User: The target is a non-specific lipid-transfer protein from Amborella trichopoda: MENIGPCVNYLVIKNGTGTPSTDCCTGVKNLKGMANTTENRRAICNCLENEAAKIPQIDPQAVKMLPEKCRVTLGFPISLNTTCSSIQ

The starting binder is a nanobody, numbered sequentially along its chain: QVQLVESGGGVVQAGGSLRLSCAASGSFSSIILMAWYRQAPGNVRRLVAAIDFTDGSTNYEDSVRGRFTISRDNAENTVSLQMNSLKPEDTAIYYCNVFGWSRAAGEYIASWGQGTQVTVSS

Structure prediction before any mutation:
């Protein structure tokens, strides 16, 4: 999950308020480019859940809103509450 | 491999002060944030304070805001927590946490200290 590591400051320090950093949003755009198959979207979901486990008390809503805050249309949800196998 | 060295815990009377310190050593190429969490008996580990290592922005739990101050030393990869006006409810094990990029591992890594006990007596 190297693409959204820079977003951790936004998620932990800002609690999802304001605007994510340029590096964070570049990572979100890279995820969009990688999300071209159902398999890739599920892999991204699993990776996000695994990385979130490293940092307790990240607000799941802040993660869910991250694409909108970066002005990226991902085409699938990113959330710590998503069952990754259900992603189409 | 990353190691965190915590210091500064102990027993203090209510109203007193303690300063916790935590230094991160090992294979981090860059640190993104450091934080202090605490865990009281029977409770989950909760954020106390966090600091952005790039711009110095901070976040505090409401119950410690105005009493605790988190600070960083980028040259020493160290985070400190100045705890003033301590109350019995601040009694907990305090854990240092670091999140950063490790070039050796090719990934972002989070690591935890072993914890330091803070006990505030009335």
């Amino acid at each position: 999950m190297e693409n959204i590591g820079p977003c951790v400051n936004y998620l932990v320090i800002k609690n999802g308020t304001g605007t994510p950093s340029t590096d964070c949003c570049t990572g979100v755009k890279n995820l969009k480019g990688m999300a071209n198959t159902t398999e890739n979207r599920r892999a991204i979901c699993n990776c996000l859940e695994n990385e979130a486990a490293k940092i307790p008390q990240i607000d799941p809503q802040a993660v869910k809103m991250l694409p909108e805050k970066c002005r990226v249309t991902l085409g699938f949800p990113i959330s710590l509450n998503t069952t990754c196998s259900s992603i189409q | 491999q990353v190691q965190l060295v915590e210091s500064g815990g102990g027993v203090v009377q209510a109203g007193g002060s303690l300063r916790l310190s935590c230094a991160a050593s090992g294979s981090f190429s860059s640190i993104i944030l450091m934080a202090w969490y605490r865990q009281a008996p029977g409770n989950v580990r909760r954020l106390v304070a966090a600091i952005d290592f790039t711009d110095g922005s901070t976040n505090y739990e409401d119950s410690v805001r105005g009493r605790f101050t988190i600070s960083r030393d980028n040259a020493e990869n160290t985070v400190s927590l100045q705890m003033n006006s301590l109350k019995p409810e601040d009694t907990a094990i305090y854990y240092c946490n670091v999140f950063g990029w490790s070039r050796a591992a090719g990934e972002y890594i989070a690591s935890w200290g072993q914890g330091t006990q803070v006990t505030v007596s009335s």

Where do they meet?

Expert: The site spans the target's N-terminus, a helix carrying Gly5, Pro6, Val8, Asn9, Val12 and Ile13, and a stretch from Glu51 to Gln57. The nanobody uses all three CDR loops and some framework. Every structure and outcome here is a prediction of the interface, untested by experiment.

User: What does Gly106Lys do in the binder's CDR3?

Expert: By the model, binding is about as likely as before. The glycine only grazes target Glu2, and lysine finds no lasting partner. The parent sequence, meaning the best so far, stays.

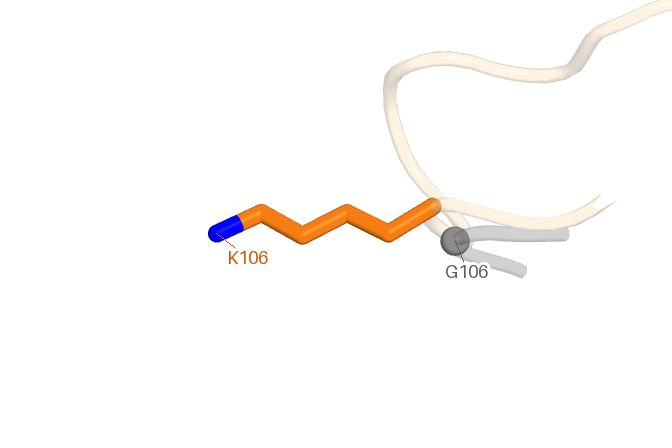
Gly106Lys, with the old binder overlaid on the new pose and no target residue near enough to draw; close-ups show old side chains gray, new ones orange and target residues blue. Throughout, dashed lines are the polar contacts of just the one model drawn; a bond that most other predictions lack is treated as absent in the text.

User: What about Asn59Asp with Tyr108Gln?

Expert: This design is less likely to bind, by the model. In the parent, CDR2's Asn59 hydrogen-bonds to the target's Val12 backbone and touches Ile13, while CDR3's Tyr108 lies against target Glu2, Gly5 and Pro6. The variant has no reliable pose, so the cause is unclear.

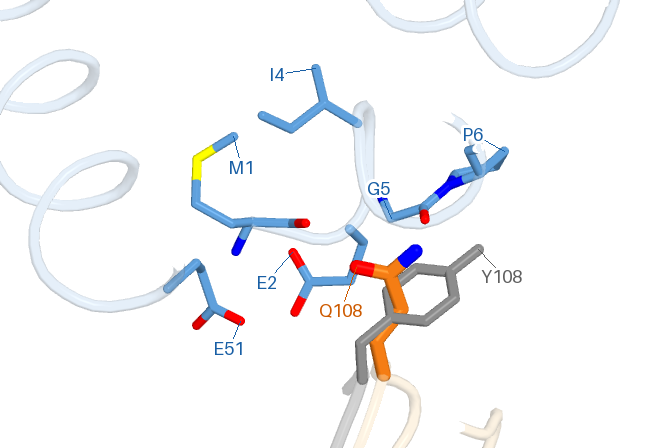
Tyr108Gln, overlaid on the earlier pose near target Glu2, Gly5 and Pro6.

User: And Ile51Val with Ser57Ala, in CDR2?

Expert: The predicted chance of binding hardly moves. Both positions only brush target Ile13, before and after, so trimming them apparently costs little.

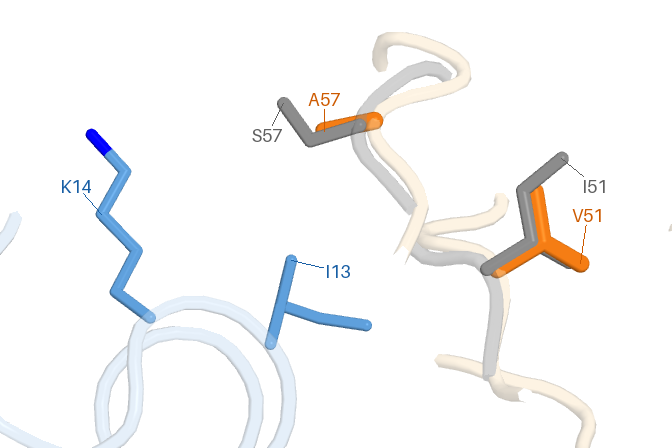
Ile51Val and Ser57Ala near target Ile13 and Lys14.

User: Ser57Asn alone?

Expert: The model rates it about as likely to bind. Like serine, the longer polar side chain just skims target Ile13.

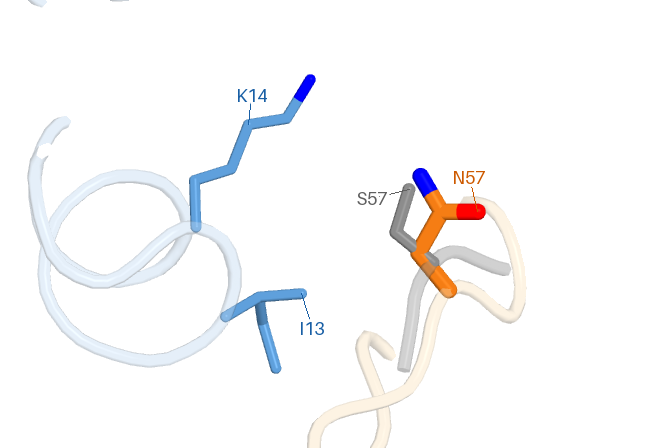
Ser57Asn near target Ile13 and Lys14.

User: How does Asn59Thr fare?

Expert: Predicted binding stays level. Threonine loses the hydrogen bond to the target's Val12 backbone but still rests against Ile13, suggesting that this bond is dispensable.

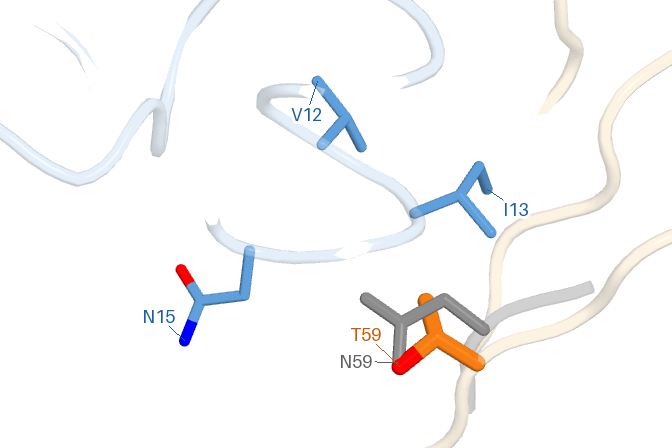
Asn59Thr beside target Val12, Ile13 and Asn15.

User: What happens with Ile51Leu and Ser57Glu?

Expert: Binding is neither more nor less likely, by the model. Leu51 remains peripheral, while Glu57 presses on target Ile13 and forms a salt bridge with Lys14. Binder Leu33 trades target Val8 for Ile13. The new charge pair brings no net gain, and the parent sequence is still the starting one.

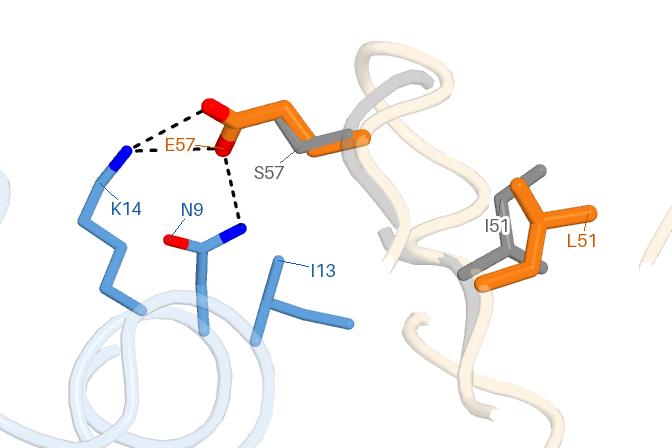
Ile51Leu and Ser57Glu with target Asn9, Ile13 and Lys14.

User: What about Tyr108Val?

Expert: The model finds this design more likely to bind, and it becomes the parent sequence. Valine gives up the ring's contacts with target Glu2, Gly5 and Pro6 but keeps the backbone hydrogen bond to Lys54. Binder Ile32 now reaches target Gly5, Leu33 reaches Ile13, and Ser57 hydrogen-bonds to Asn9, although binder Tyr37 loses its bond to the target's Pro56 backbone. Removing bulk may let the other loops settle against the helix.

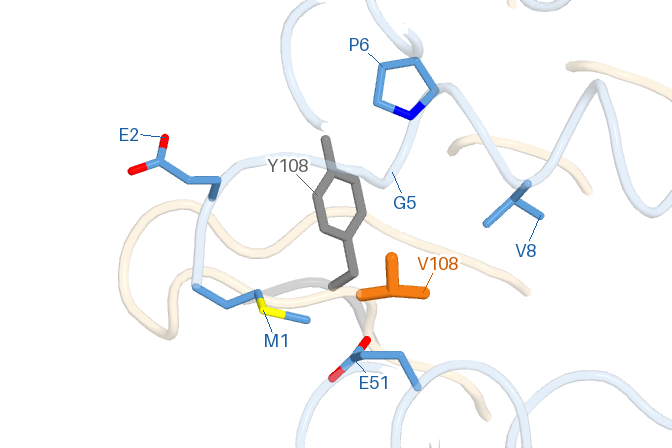
Tyr108Val near target Glu2, Gly5, Pro6 and Glu51.

User: And Val108Gly with Ala110Trp?

Expert: Binding becomes far less likely, by the model. Both original residues meet target Lys54, and the variant has no dependable pose. Glycine may loosen CDR3, or tryptophan may crowd the site where alanine fits.

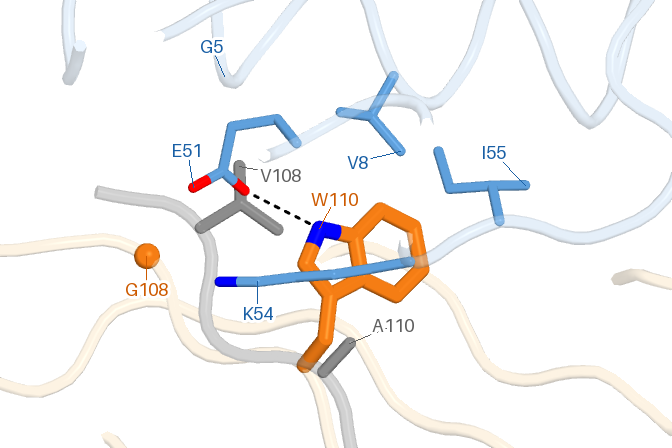
Val108Gly and Ala110Trp near target Glu51, Lys54 and Ile55.

User: How about Glu107Asp with Val108Phe?

Expert: The model judges this pair less likely to bind. Like glutamate, Asp107 forms a salt bridge with target Lys54 while sitting near the like-charged Glu51. Phe108 adds contacts with target Met1, Gly5 and Glu51, but binder Leu33 loses target Ile13. As with tyrosine, a ring here may hinder packing elsewhere, though the two edits are not separated.

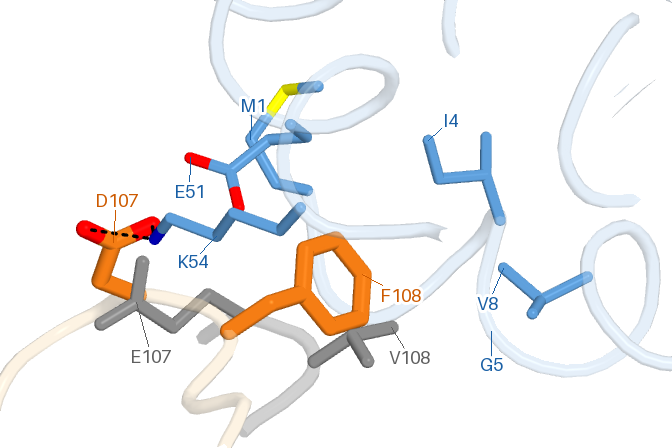
Glu107Asp and Val108Phe with target Met1, Gly5, Glu51 and Lys54.

User: What does Thr58Phe do in CDR2?

Expert: It makes binding less likely, by the model. Either side chain scarcely meets target Ile13. Farther away, binder Ile32 loses target Gly5 and Trp101 gains Glu2, but these shifts do not clearly explain the drop.

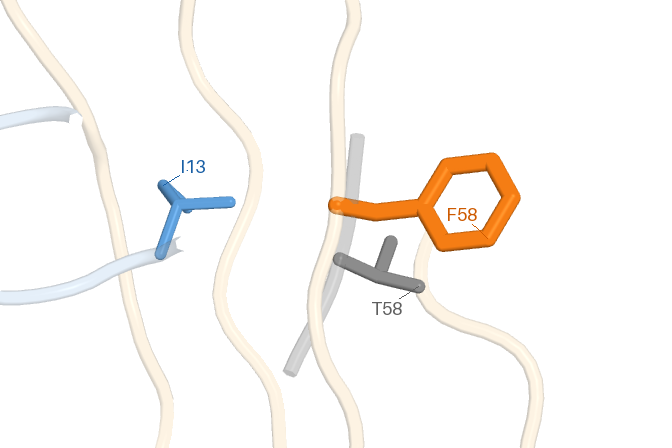
Thr58Phe near target Ile13.

User: And Ile32Tyr with Glu107Asp?

Expert: This design is more likely to bind, by the model, and both edits enter the parent sequence. In CDR1, Ile32 touches target Gly5 and Val8; tyrosine also covers Pro6, and its backbone hydrogen-bonds to Asn9, while binder Ser57 loses its bond to that residue. Asp107 keeps the same charged neighbors. A flat ring plausibly suits the shallow glycine-proline surface, but neither edit appears alone.

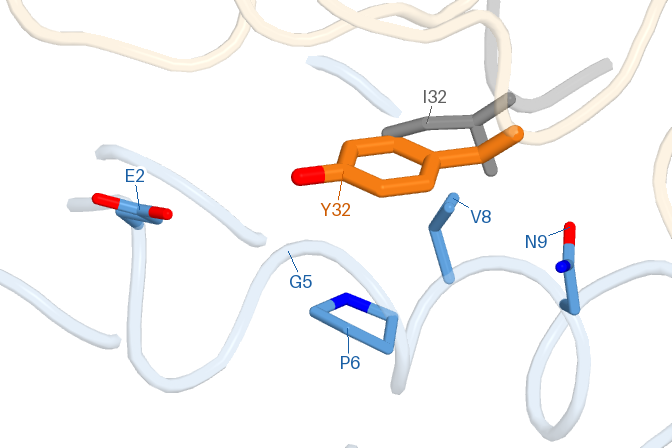
Ile32Tyr against target Gly5, Pro6, Val8 and Asn9.

User: What about Tyr32Asn with Gly106Asn?

Expert: The predicted likelihood of binding falls sharply. Asn32 hydrogen-bonds to the target's Gly5 backbone and retains the backbone bond to Asn9, but the ring's packing is gone. Binder Asp52 also stops packing against target Asn9, and Asn106 only grazes the target's N-terminus. Lost nonpolar coverage is a plausible cause, although the second edit could contribute.

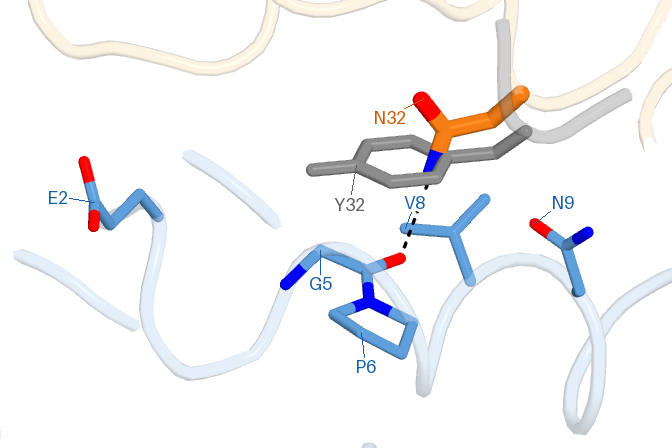
Tyr32Asn near target Gly5, Pro6, Val8 and Asn9.

User: And Leu33Asp with Asp107Asn?

Expert: By the model, this design is much less likely to bind. The parent's Leu33 nestles among target Val8, Val12 and Ile13, and Asp107 pairs with target Lys54. No convincing pose emerges for the variant. Putting a charge on that hydrophobic patch and neutralizing the salt-bridge partner could each hurt.

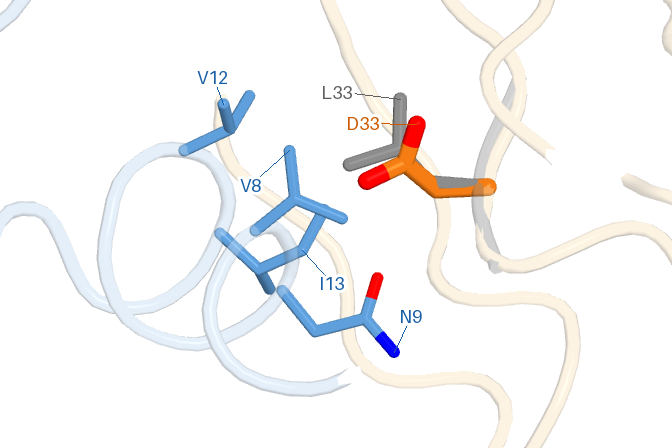
Leu33Asp, overlaid on the earlier pose beside target Val8, Val12 and Ile13.

User: How do Ser30Arg and Val108Thr fare?

Expert: Together they make binding more likely, by the model, and both join the parent sequence. CDR1 position 30 has no stable target contact either way. Threonine is shaped like valine but carries a hydroxyl, and it hydrogen-bonds to target Glu51 and Lys54 while keeping the backbone bond. Binder Arg45, Ser57 and Phe99 gain contacts with target Gln57, Asn9 and Gly5, respectively, while binder Tyr32 lets go of Val8 and Asn9. The hydroxyl offers the most direct explanation, but arginine could act indirectly.

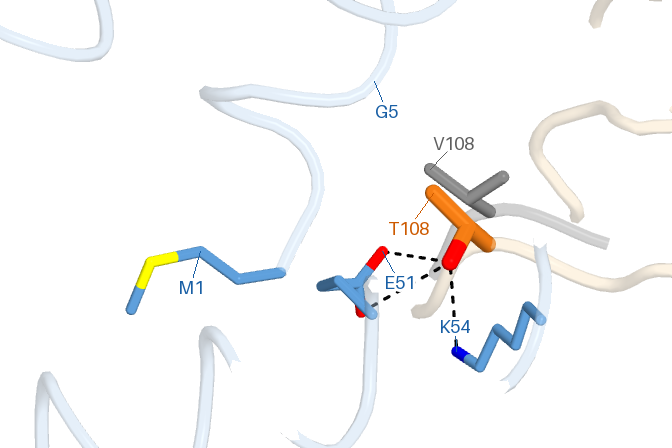
Val108Thr beside target Glu51 and Lys54.

User: What about Thr58Phe with Gly106Lys?

Expert: The model sees little change in the chance of binding, so the parent stays. Phe58 only brushes target Ile13, Lys106 has no steady partner, and binder Asp52 picks up Ile13. The contacts do not reveal why Thr58Phe is tolerated in this setting.

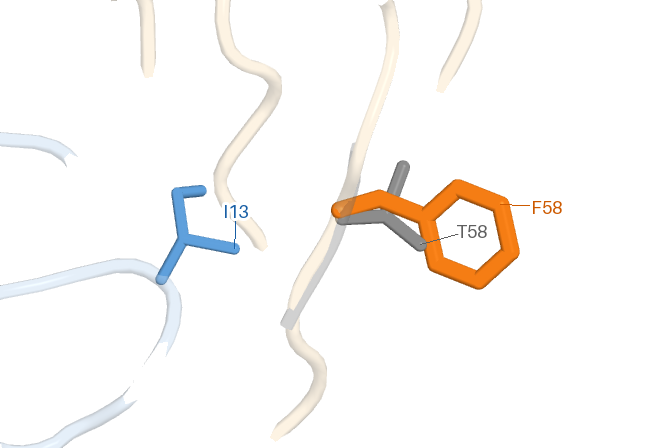
Thr58Phe near target Ile13.

User: And Leu33Phe with Asn59Gly?

Expert: This pair is far less likely to bind, by the model. Phe33 keeps target Val12 but exchanges Val8 and Ile13 for Asn9 and Ile55. Gly59 loses the bond to the target's Val12 backbone and most of its hold on Ile13. Binder Tyr32 gains hydrogen bonds, while Ser57 and Phe99 lose their recent gains. Both edits uncover target Ile13, which may explain the decline.

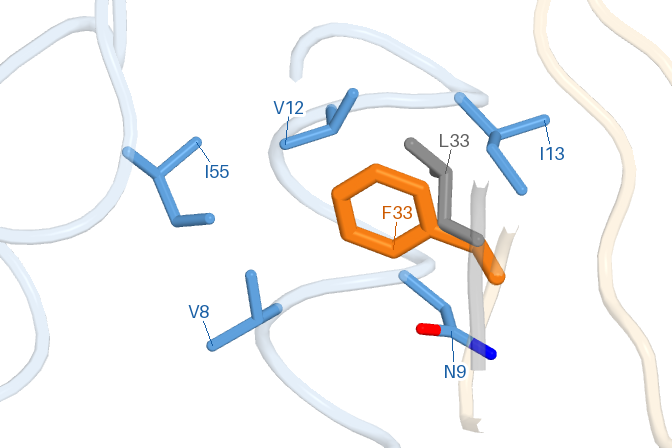
Leu33Phe among target Val8, Asn9, Val12, Ile13 and Ile55.

User: What does Phe99Tyr do in CDR3?

Expert: It leaves binding about equally likely, by the model. The ring still lies against target Gly5, Val8, Lys54 and Ile55, and the hydroxyl adds a hydrogen bond to Glu51. That bond may only repay the cost of shedding water. The parent keeps phenylalanine.

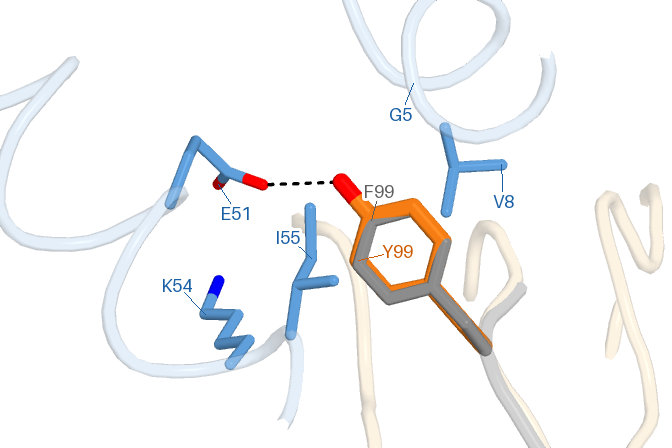
Phe99Tyr with target Gly5, Val8, Glu51, Lys54 and Ile55.

User: Which design is best overall?

Expert: The one carrying Ser30Arg, Ile32Tyr, Glu107Asp and Tyr108Thr. Its interface is confidently predicted, and the model finds it far more likely to bind than the start.

Its sequence is: QVQLVESGGGVVQAGGSLRLSCAASGSFSRIYLMAWYRQAPGNVRRLVAAIDFTDGSTNYEDSVRGRFTISRDNAENTVSLQMNSLKPEDTAIYYCNVFGWSRAAGDTIASWGQGTQVTVSS

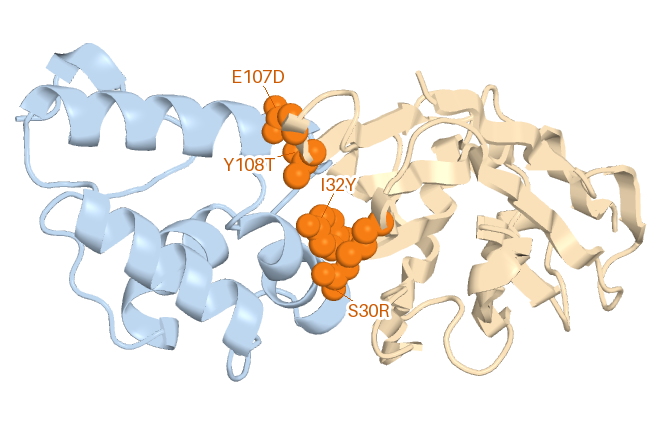
The final complex, with the target pale blue, the binder pale orange and side chains that differ from the start as orange spheres.

User: What does this target want from a binder?

Expert: The predictions favor nonpolar cover for its first helix: an aromatic ring at binder position 32 over target Gly5 and Pro6, leucine at 33 against Val8, Val12 and Ile13, and phenylalanine or tyrosine at 99 between Val8 and Ile55. Binder position 59 can be asparagine or threonine, both touching target Ile13. Binder Asp52 hydrogen-bonds to target Asn9, and framework Tyr37 and Trp112 cover target Pro56, though no edit probes these three.

Near target Glu51 and Lys54, the predictions favor a compact, branched residue at binder position 108, with threonine in the best design, alongside an acid at 107 and alanine at 110. Edits at binder positions 51, 57 and 106 bring no predicted gain.

The changes to avoid appear to be rings at 108, charge or extra bulk at 33, a small polar residue at 32, glycine at 59 or 108, and tryptophan at 110, though most of these warnings rest on paired edits. An added contact is not enough by itself, and the predictions favor side chains that fit while preserving the packing along the helix.